The target is a DUF4391 domain-containing protein from Clostridium perfringens.

Target sequence: MDIKEVLDLPVKSVVNKKLPKNQIQGKVDKKSSDILTKDVEGIYIYSVLNKSTSNIMPYQNEDFNISEVMVLEVKLREIKNINTIRKIFHNIIPNPIILVLSYEGKIEISVGMKRLNKNDSMKVILGDIVLTKFIDLVNTESYEKKFLEQIKITSLPQLNLYELYKSLENHIVLTKFFEVVDDYIVGVDKIDKALELLNKYEKFEEEINTYEKNKKAEANFGRQMEWHVKIKKLEKKLDSLKEEMKGLC

Starting nanobody (VHH) sequence: QVQLVESGGGLVQPGGSLRLSCAASGRLLNLYAINWVRQPPGKGLEWVSGIIWSFGITTYADSVEGRFTIIRDNDKKMVYLQMTSLKTEDTAVYYCAKGGFFSEVSDLDYEGQGTQVTVSS

Backbone model:
Amino acid sequence: MDIKEVLDLPVKSVVNKKLPKNQIQGKVDKKSSDILTKDVEGIYIYSVLNKSTSNIMPYQNEDFNISEVMVLEVKLREIKNINTIRKIFHNIIPNPIILVLSYEGKIEISVGMKRLNKNDSMKVILGDIVLTKFIDLVNTESYEKKFLEQIKITSLPQLNLYELYKSLENHIVLTKFFEVVDDYIVGVDKIDKALELLNKYEKFEEEINTYEKNKKAEANFGRQMEWHVKIKKLEKKLDSLKEEMKGLC
Amino acid sequence: QVQLVESGGGLVQPGGSLRLSCAASGRLLNLYAINWVRQPPGKGLEWVSGIIWSFGITTYADSVEGRFTIIRDNDKKMVYLQMTSLKTEDTAVYYCAKGGFFSEVSDLDYEGQGTQVTVSS
Repeated sequence: MDIKEVLDLPVKSVVNKKLPKNQIQGKVDKKSSDILTKDVEGIYIYSVLNKSTSNIMPYQNEDFNISEVMVLEVKLREIKNINTIRKIFHNIIPNPIILVLSYEGKIEISVGMKRLNKNDSMKVILGDIVLTKFIDLVNTESYEKKFLEQIKITSLPQLNLYELYKSLENHIVLTKFFEVVDDYIVGVDKIDKALELLNKYEKFEEEINTYEKNKKAEANFGRQMEWHVKIKKLEKKLDSLKEEMKGLC
Repeated sequence: QVQLVESGGGLVQPGGSLRLSCAASGRLLNLYAINWVRQPPGKGLEWVSGIIWSFGITTYADSVEGRFTIIRDNDKKMVYLQMTSLKTEDTAVYYCAKGGFFSEVSDLDYEGQGTQVTVSS
């Protein structure tokens, strides 16, 4: 299964043009350049989504200038430096990208929203990069199939490129459901509630981790038990959250 | 806003060479592709060549591939179309336009009056 099928890309949008590594290597430091030489097999502008190729409108105001979303495929020889590689491509391409890193039949999908730099008219500001774990396209899990169906371009909002890209960003964040409930949401109307529940789940998980450390460091048995009780109370809340999250799947 | 002004047209013999210039100004050049588009006498607009400003990645129409080269100069904010092996069918008004990569000619932004290229003996 190729990227066109995975994302259900419009035929008019597919260009699959190789980007020579030296075009990137001239724009990065030596360490990054050496990583690209060693770890990257090839770089492709796979697809370009704009009004002409997708009939999806641009989104332009004082904070954003999103007239084009580029699907960039990077075929990897090695994954040792994948975090560096991901950052290189999201930073160096000024347009928003859907970055697809491929390795041995598996893909990682990442996005990073970009807004205008009001201090430099030739630059953008990259927000947080969100990413999936590697998805095996040959042996795809049922919850991964649910995710992949909902990130097809035709399944994302068609109003404008910002709404499309933001919805994709939200879906990528929600792949945490894979780990938490071994399932994935169904329906665009579930995104906001799913994000709310996931945020609560992660906060309780962080609190439990903090309390576990406090309990382990505590010398007084009575106070150890107080921490233990707090942890058990939070674990019960987590179980309730998991059931609510499952209800969205 | 990006503003584009074309120049460099003229009369040339078949087999000859000519270089068109497109002066770019304004904000956010690096977010766009710059395209050459032409209008032959009595015909509609047809796309000739494009370049992604930020990377210098180029594309060409089949009819001009191998004969025309699109070139970017970041320092001067210029895009050139180097034309060689010119044919009479290359006669047209040439326009420089901004838009996305692989945009249809109707979706590109045109601001200049174009520059006339005439190929005849």

Nothing here has been tested at the bench: all structures and all changes in binding are computed predictions.

## Design 1: S103R

Ser103, numbered sequentially along the chain like every residue here, lies in the binder's CDR3 loop and only grazes the target's Asn50 and Ser52. S103R is predicted to diminish binding, so the starting nanobody remains the parent sequence.

The variant cannot be placed reliably on the target, which leaves the arginine's contacts unknown. A long, positively charged side chain may be hard to accommodate where a small serine sits.

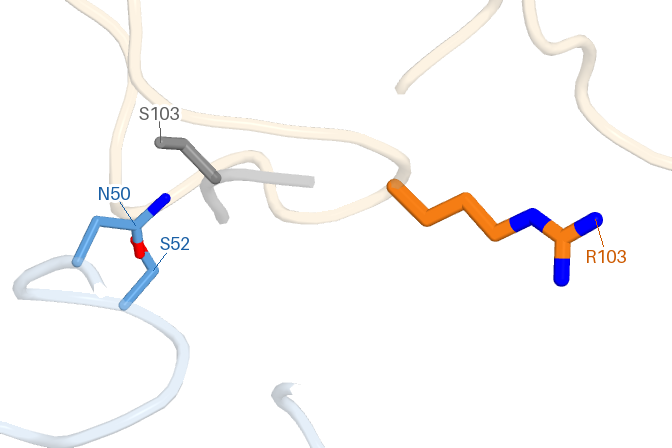
S103R overlaid on the parent's pose, with the old side chain in gray, the new one in orange, and target residues Asn50 and Ser52 in blue. These views use one predicted model apiece and draw its polar contacts as dashes; some don't hold up in repeat predictions, and the text doesn't count them.

## Design 2: L31N

In CDR1, Leu31 rests against the target's Asn65, Pro94 and Asn95, and its backbone hydrogen-bonds to Asn95. With L31N, predicted binding is weaker, and the substitution is dropped.

No dependable bound structure emerges. Asparagine is close to leucine in size, but its polar amide sits near the backbone. It plausibly gives up the nonpolar contact with Pro94 without reaching far enough to make a useful hydrogen bond in return.

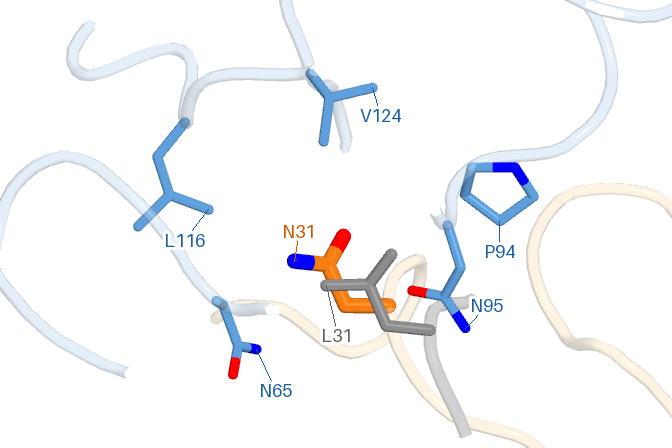
L31N with target residues Asn65, Pro94, Asn95, Leu116 and Val124.

## Design 3: S54T and D107T

Two binder residues become threonine. Ser54, in CDR2, touches the target's Pro94 and makes a backbone hydrogen bond to its Lys27. Asp107, in CDR3, forms a salt bridge with the target's Lys51 and a hydrogen bond with its Ser52. The modelled interaction gets weaker, and neither substitution is kept.

The new contacts are too uncertain to describe. A neutral threonine at 107 cannot form the salt bridge, and an extra methyl group at 54 could crowd Pro94. Either or both may be responsible.

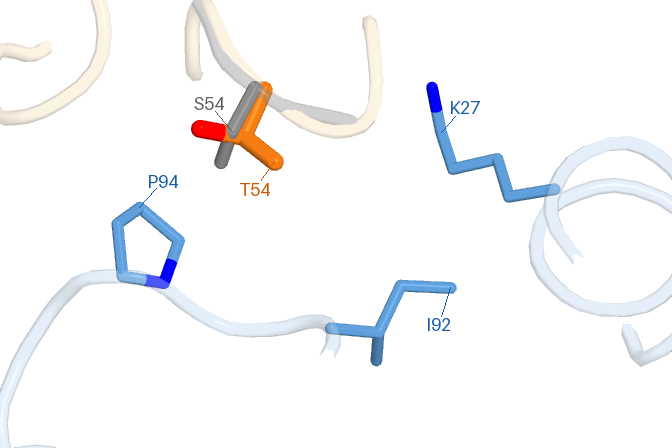
S54T beside target residues Lys27, Ile92 and Pro94.

## Design 4: L28I and T59S

Leu28, in CDR1, lies against the target's Asn65 and Leu116 and shares a backbone-to-backbone hydrogen bond with its Ser121. Thr59, at the far end of CDR2, contacts the target's Lys17. Together, L28I and T59S are predicted to diminish binding sharply, and the parent sequence stands.

Although both changes are chemically conservative, the variant has no trustworthy placement. Isoleucine branches next to the backbone and may restrict the loop near Ser121, while serine offers Lys17 less surface than threonine does. Their shares of the loss cannot be separated.

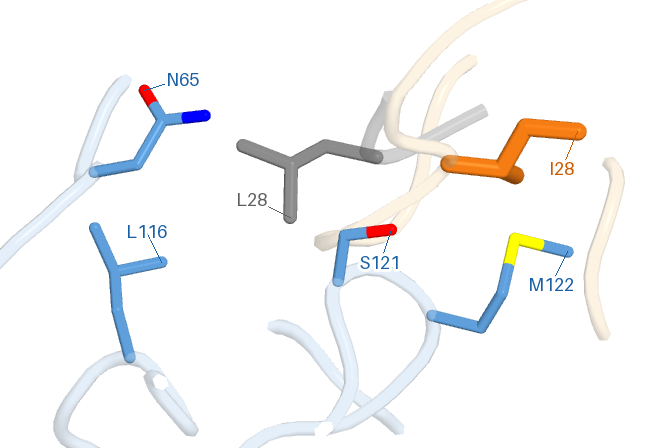
L28I among target residues Asn65, Leu116, Ser121 and Met122.

## Design 5: L28G

L28G removes the binder side chain that touches the target's Asn65 and Leu116, at the position whose backbone pairs with Ser121. Predicted binding is stronger, and this design becomes the parent sequence.

Gly28 keeps the backbone hydrogen bond, and the nanobody shifts on the target. Binder Leu29 now also pairs its backbone with that of Ser121, binder Arg27 meets target Lys118, and binder Leu31 reaches target Val124. In exchange, Leu31 loses its hydrogen bond to target Asn95, and the binder's Ile57 and Phe102 leave the target's Leu19 and Val15, respectively. The likely lesson is that backbone matters more than side chain here, with glycine's flexibility letting CDR1 settle along the target loop around Ser121.

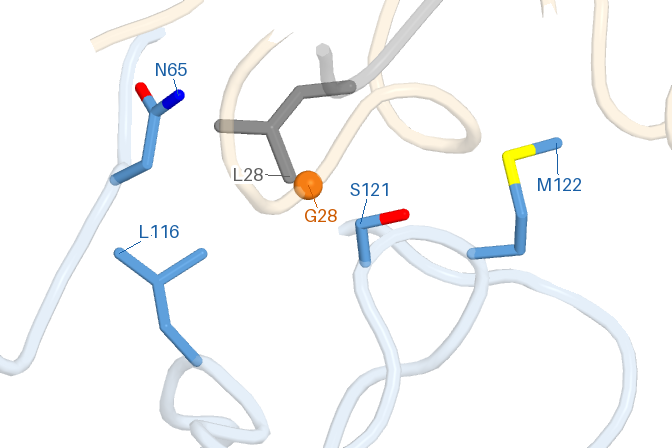
L28G with target residues Asn65, Leu116, Ser121 and Met122.

## Design 6: R27Q and F55L

In the parent sequence, Arg27 of CDR1 leans on the target's Lys118, and Phe55 of CDR2 sits against the target's Lys27 and Ile93. With R27Q and F55L, the modelled interaction gets much stronger. Both are carried forward alongside L28G.

Gln27 contacts the target's Leu116 and Ser121 and hydrogen-bonds to the backbone of Asn117, while Leu55 meets the target's Leu19. Elsewhere, binder Asn30 gains contact with target Pro94, binder Lys77 touches target Met122, and Leu31 recovers its bond to Asn95. The recently gained links from Leu29 to Ser121 and from Leu31 to Val124 disappear.

Removing a positive charge beside Lys118 may relieve repulsion, and leucine may fit the nonpolar surface near Leu19 more easily than a rigid ring. Because the substitutions arrive together, the gain belongs to the pair.

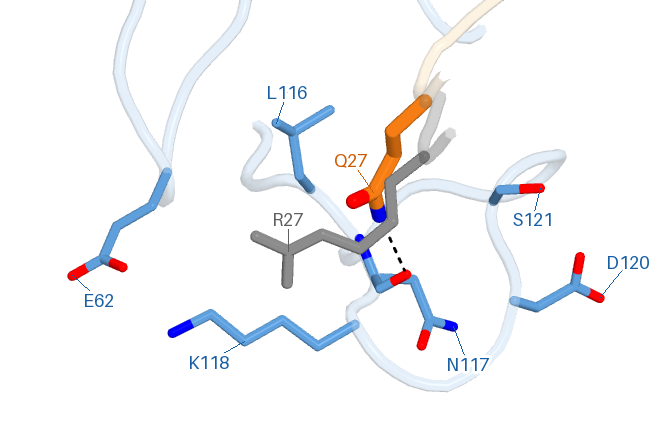
R27Q near target residues Glu62, Leu116, Asn117, Lys118, Asp120 and Ser121.

## Design 7: G28S and N30R

Both substitutions fall in CDR1. Gly28 holds the backbone bond to the target's Ser121, while Asn30 touches the target's Pro94 and Met122 and hydrogen-bonds to the Met122 backbone. Predicted binding is far weaker with G28S and N30R, so both are discarded.

The prediction does not settle on a bound arrangement. Serine may take away flexibility that the loop needs, and arginine may be too long to reproduce asparagine's close hydrogen bond. This design isolates neither effect.

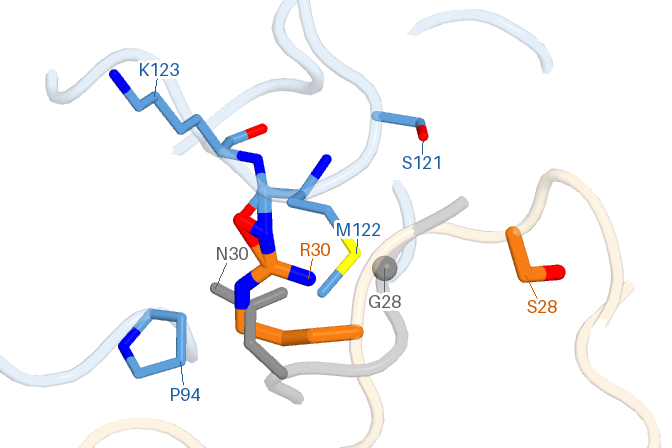
N30R and G28S with target residues Pro94, Ser121, Met122 and Lys123.

## Design 8: L55Q

The binder's Leu55 makes a nonpolar contact with the target's Leu19. L55Q, which puts an amide there, is predicted to diminish binding greatly. The parent sequence keeps its leucine.

Gln55 only skims the target's Leu19, Gln23, Ile24, Lys27, Ile92, Ile93 and Pro94. Farther away, binder Gln27 loses its bond to target Asn117, and binder Lys77 leaves target Met122. The surroundings of position 55 are mostly hydrophobic, so glutamine probably pays a price for shedding water and finds no hydrogen-bond partner to compensate.

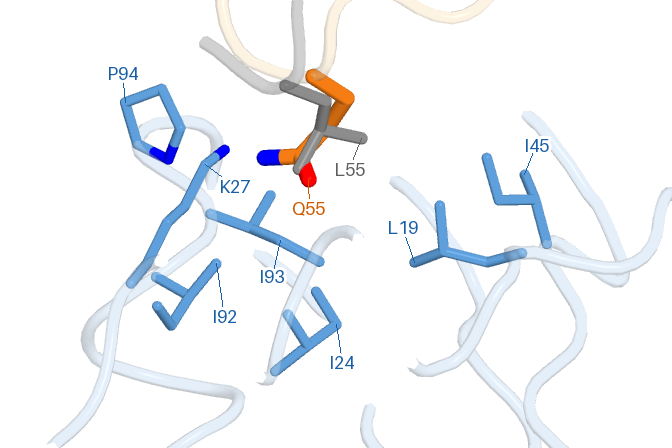
L55Q among target residues Leu19, Ile24, Lys27, Ile45, Ile92, Ile93 and Pro94.

## Design 9: S54T and S103D

The binder's Ser54 rests on the target's Pro94, and its Ser103 has only a glancing contact with the target's Asn50. Combining S54T with S103D makes the modelled interaction much weaker, and the parent sequence is unchanged.

The complex is too uncertain for its contacts to explain the result. Branching at 54 and a new negative charge at 103 are both possible causes.

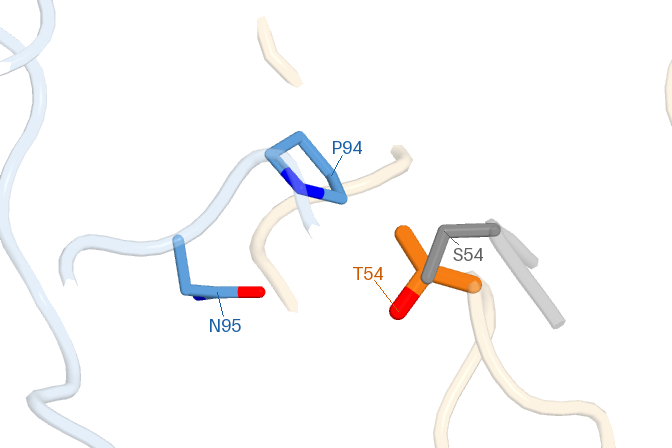
S54T next to target residues Pro94 and Asn95.

## Design 10: L29Y and S54T

L29Y enlarges a CDR1 side chain that lies on the target's Met122, and S54T again adds a methyl group beside the target's Pro94. Predicted binding is far weaker, and neither substitution is retained.

Tyr29 still touches Met122, and Thr54 keeps Pro94 while adding a backbone hydrogen bond to the target's Lys27. CDR3 also gains contacts with the target's Val48, Asn50 and Ser52. However, the binder's Asn30 leaves Pro94, its Trp53 leaves Met122, and its Lys77 loses a hydrogen bond to target Ser121. These losses may outweigh the gains. Every design containing S54T has fared worse than its parent, which makes threonine suspect, although it is never tested alone.

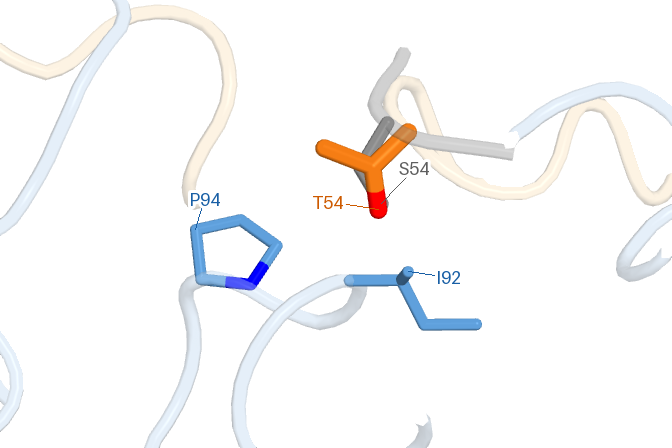
S54T with target residues Ile92 and Pro94.

## Design 11: L55F and F102M

L55F restores the ring at the binder position facing the target's Leu19. F102M replaces a CDR3 ring that spans the target's Val15, Lys17, Ile45 and Val48. The pair is predicted to diminish binding and is set aside.

Phe55 reaches the target's Leu19, Ile45 and Ile93, whereas Met102 contacts only its Ser13 and Val15. Binder Phe101 gains contact with Val15 and Val48, and binder Thr58 makes a backbone bond to Lys17. Meanwhile, Gln27 loses target Leu116 and Lys77 loses its bond to target Ser121. Methionine may cover this patch less well than a flat ring, but the extra bulk at 55 could also contribute.

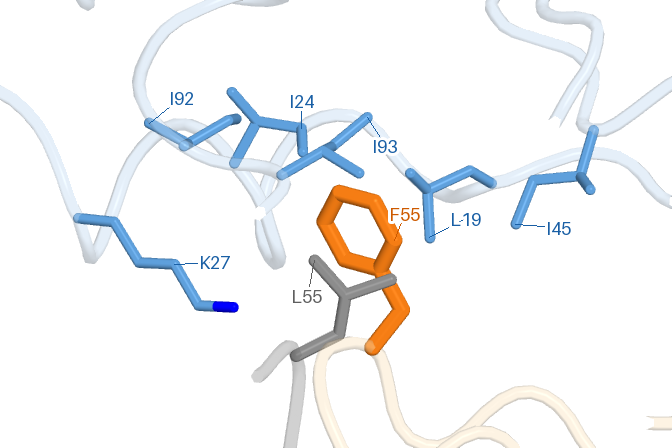
L55F among target residues Leu19, Ile24, Lys27, Ile45, Ile92 and Ile93.

## Design 12: N30D

The binder's Asn30 sits against the target's Pro94 and Met122, hydrogen-bonding to the latter's backbone. N30D keeps the shape but exchanges the amide for a carboxylate. The modelled interaction gets far weaker, so asparagine stays.

There is no reliable structure to inspect, but the chemistry suggests a reason. Asparagine can donate a hydrogen bond to a backbone carbonyl, whereas aspartate cannot, and it also brings a charge next to nonpolar side chains.

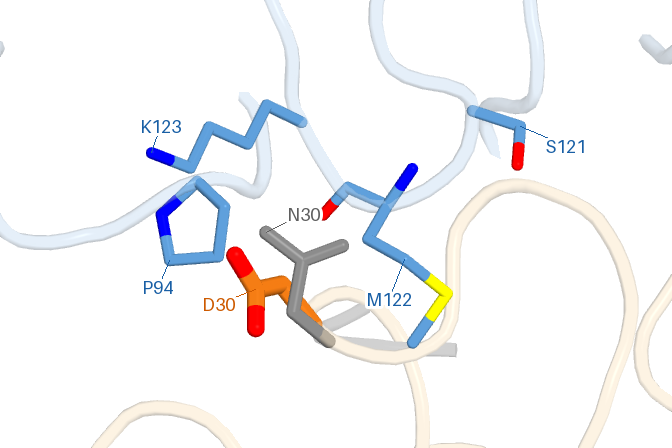
N30D beside target residues Pro94, Ser121, Met122 and Lys123.

## Design 13: L31Q

L31Q replaces the CDR1 leucine that contacts the target's Asn65, Pro94 and Asn95 and bonds to Asn95 through its backbone. Predicted binding is essentially unchanged, and the parent sequence retains Leu31.

Gln31 preserves the interactions with Pro94 and Asn95 and adds hydrogen bonds to Asn65 and the Pro94 backbone, while binder Gln27 loses its bond to target Asn117. Glutamine is one methylene longer than the asparagine of design 2, which may let it reach polar partners and roughly repay the loss of leucine.

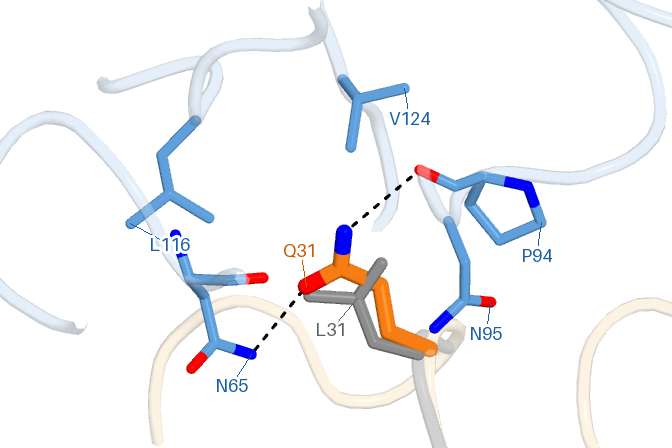
L31Q with target residues Asn65, Pro94, Asn95, Leu116 and Val124.

## Design 14: F101W

In CDR3, Phe101 lies against the target's Met70 and Asn95, and its backbone hydrogen-bonds to the target's Glu68. F101W is predicted to boost binding and joins the parent sequence.

Trp101 keeps Met70 and the Glu68 bond, extends to the target's Ile45 and Ile93, and hydrogen-bonds to Asn95. Binder Leu55 also gains contact with target Lys27. Tryptophan probably suits this site because it offers both a broader nonpolar face and a ring NH for a polar neighbour.

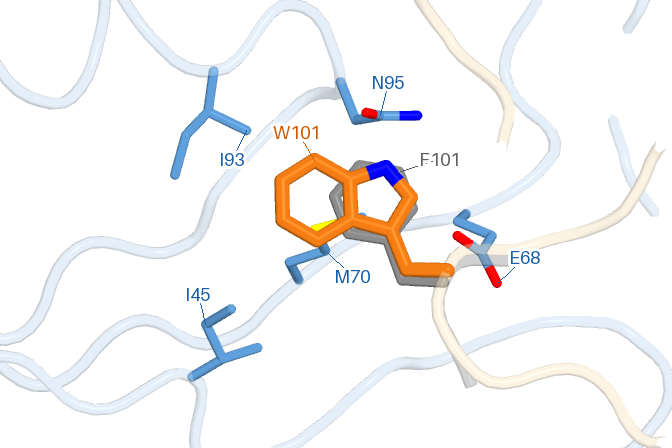
F101W among target residues Ile45, Glu68, Met70, Ile93 and Asn95.

## What the predictions favor

Design 14 is the best overall, carrying R27Q, L28G, F55L and F101W. Its predicted binding is far stronger than that of the starting nanobody, and its interface is modelled with confidence.

Final sequence: QVQLVESGGGLVQPGGSLRLSCAASGQGLNLYAINWVRQPPGKGLEWVSGIIWSLGITTYADSVEGRFTIIRDNDKKMVYLQMTSLKTEDTAVYYCAKGGWFSEVSDLDYEGQGTQVTVSS

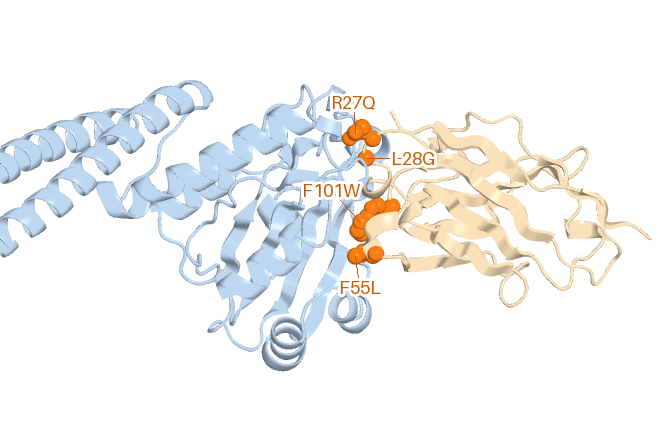
The whole final complex, with the target in pale blue, the binder in pale orange, and side chains that differ from the start as orange spheres.

In CDR1, the predictions favor a close fit to the target loop around Ser121 and Met122. That means glycine at 28 for backbone pairing and asparagine at 30 for the bond to Met122, with Leu29 alongside. Position 31 accepts leucine or glutamine. Neutral glutamine at 27 is favored, though the evidence comes only in combination with F55L.

In CDR2 and CDR3, they favor covering the target's hydrophobic surface: leucine at 55 against Leu19, and tryptophan at 101 against Ile45, Met70 and Ile93 with a hydrogen bond to Asn95. Paired substitutions give more tentative support for keeping a small serine at 54, an aromatic ring at 102 and aspartate at 107.

The clearest choices to avoid, each predicted to weaken binding on its own, are aspartate at 30, asparagine at 31, glutamine at 55 and arginine at 103.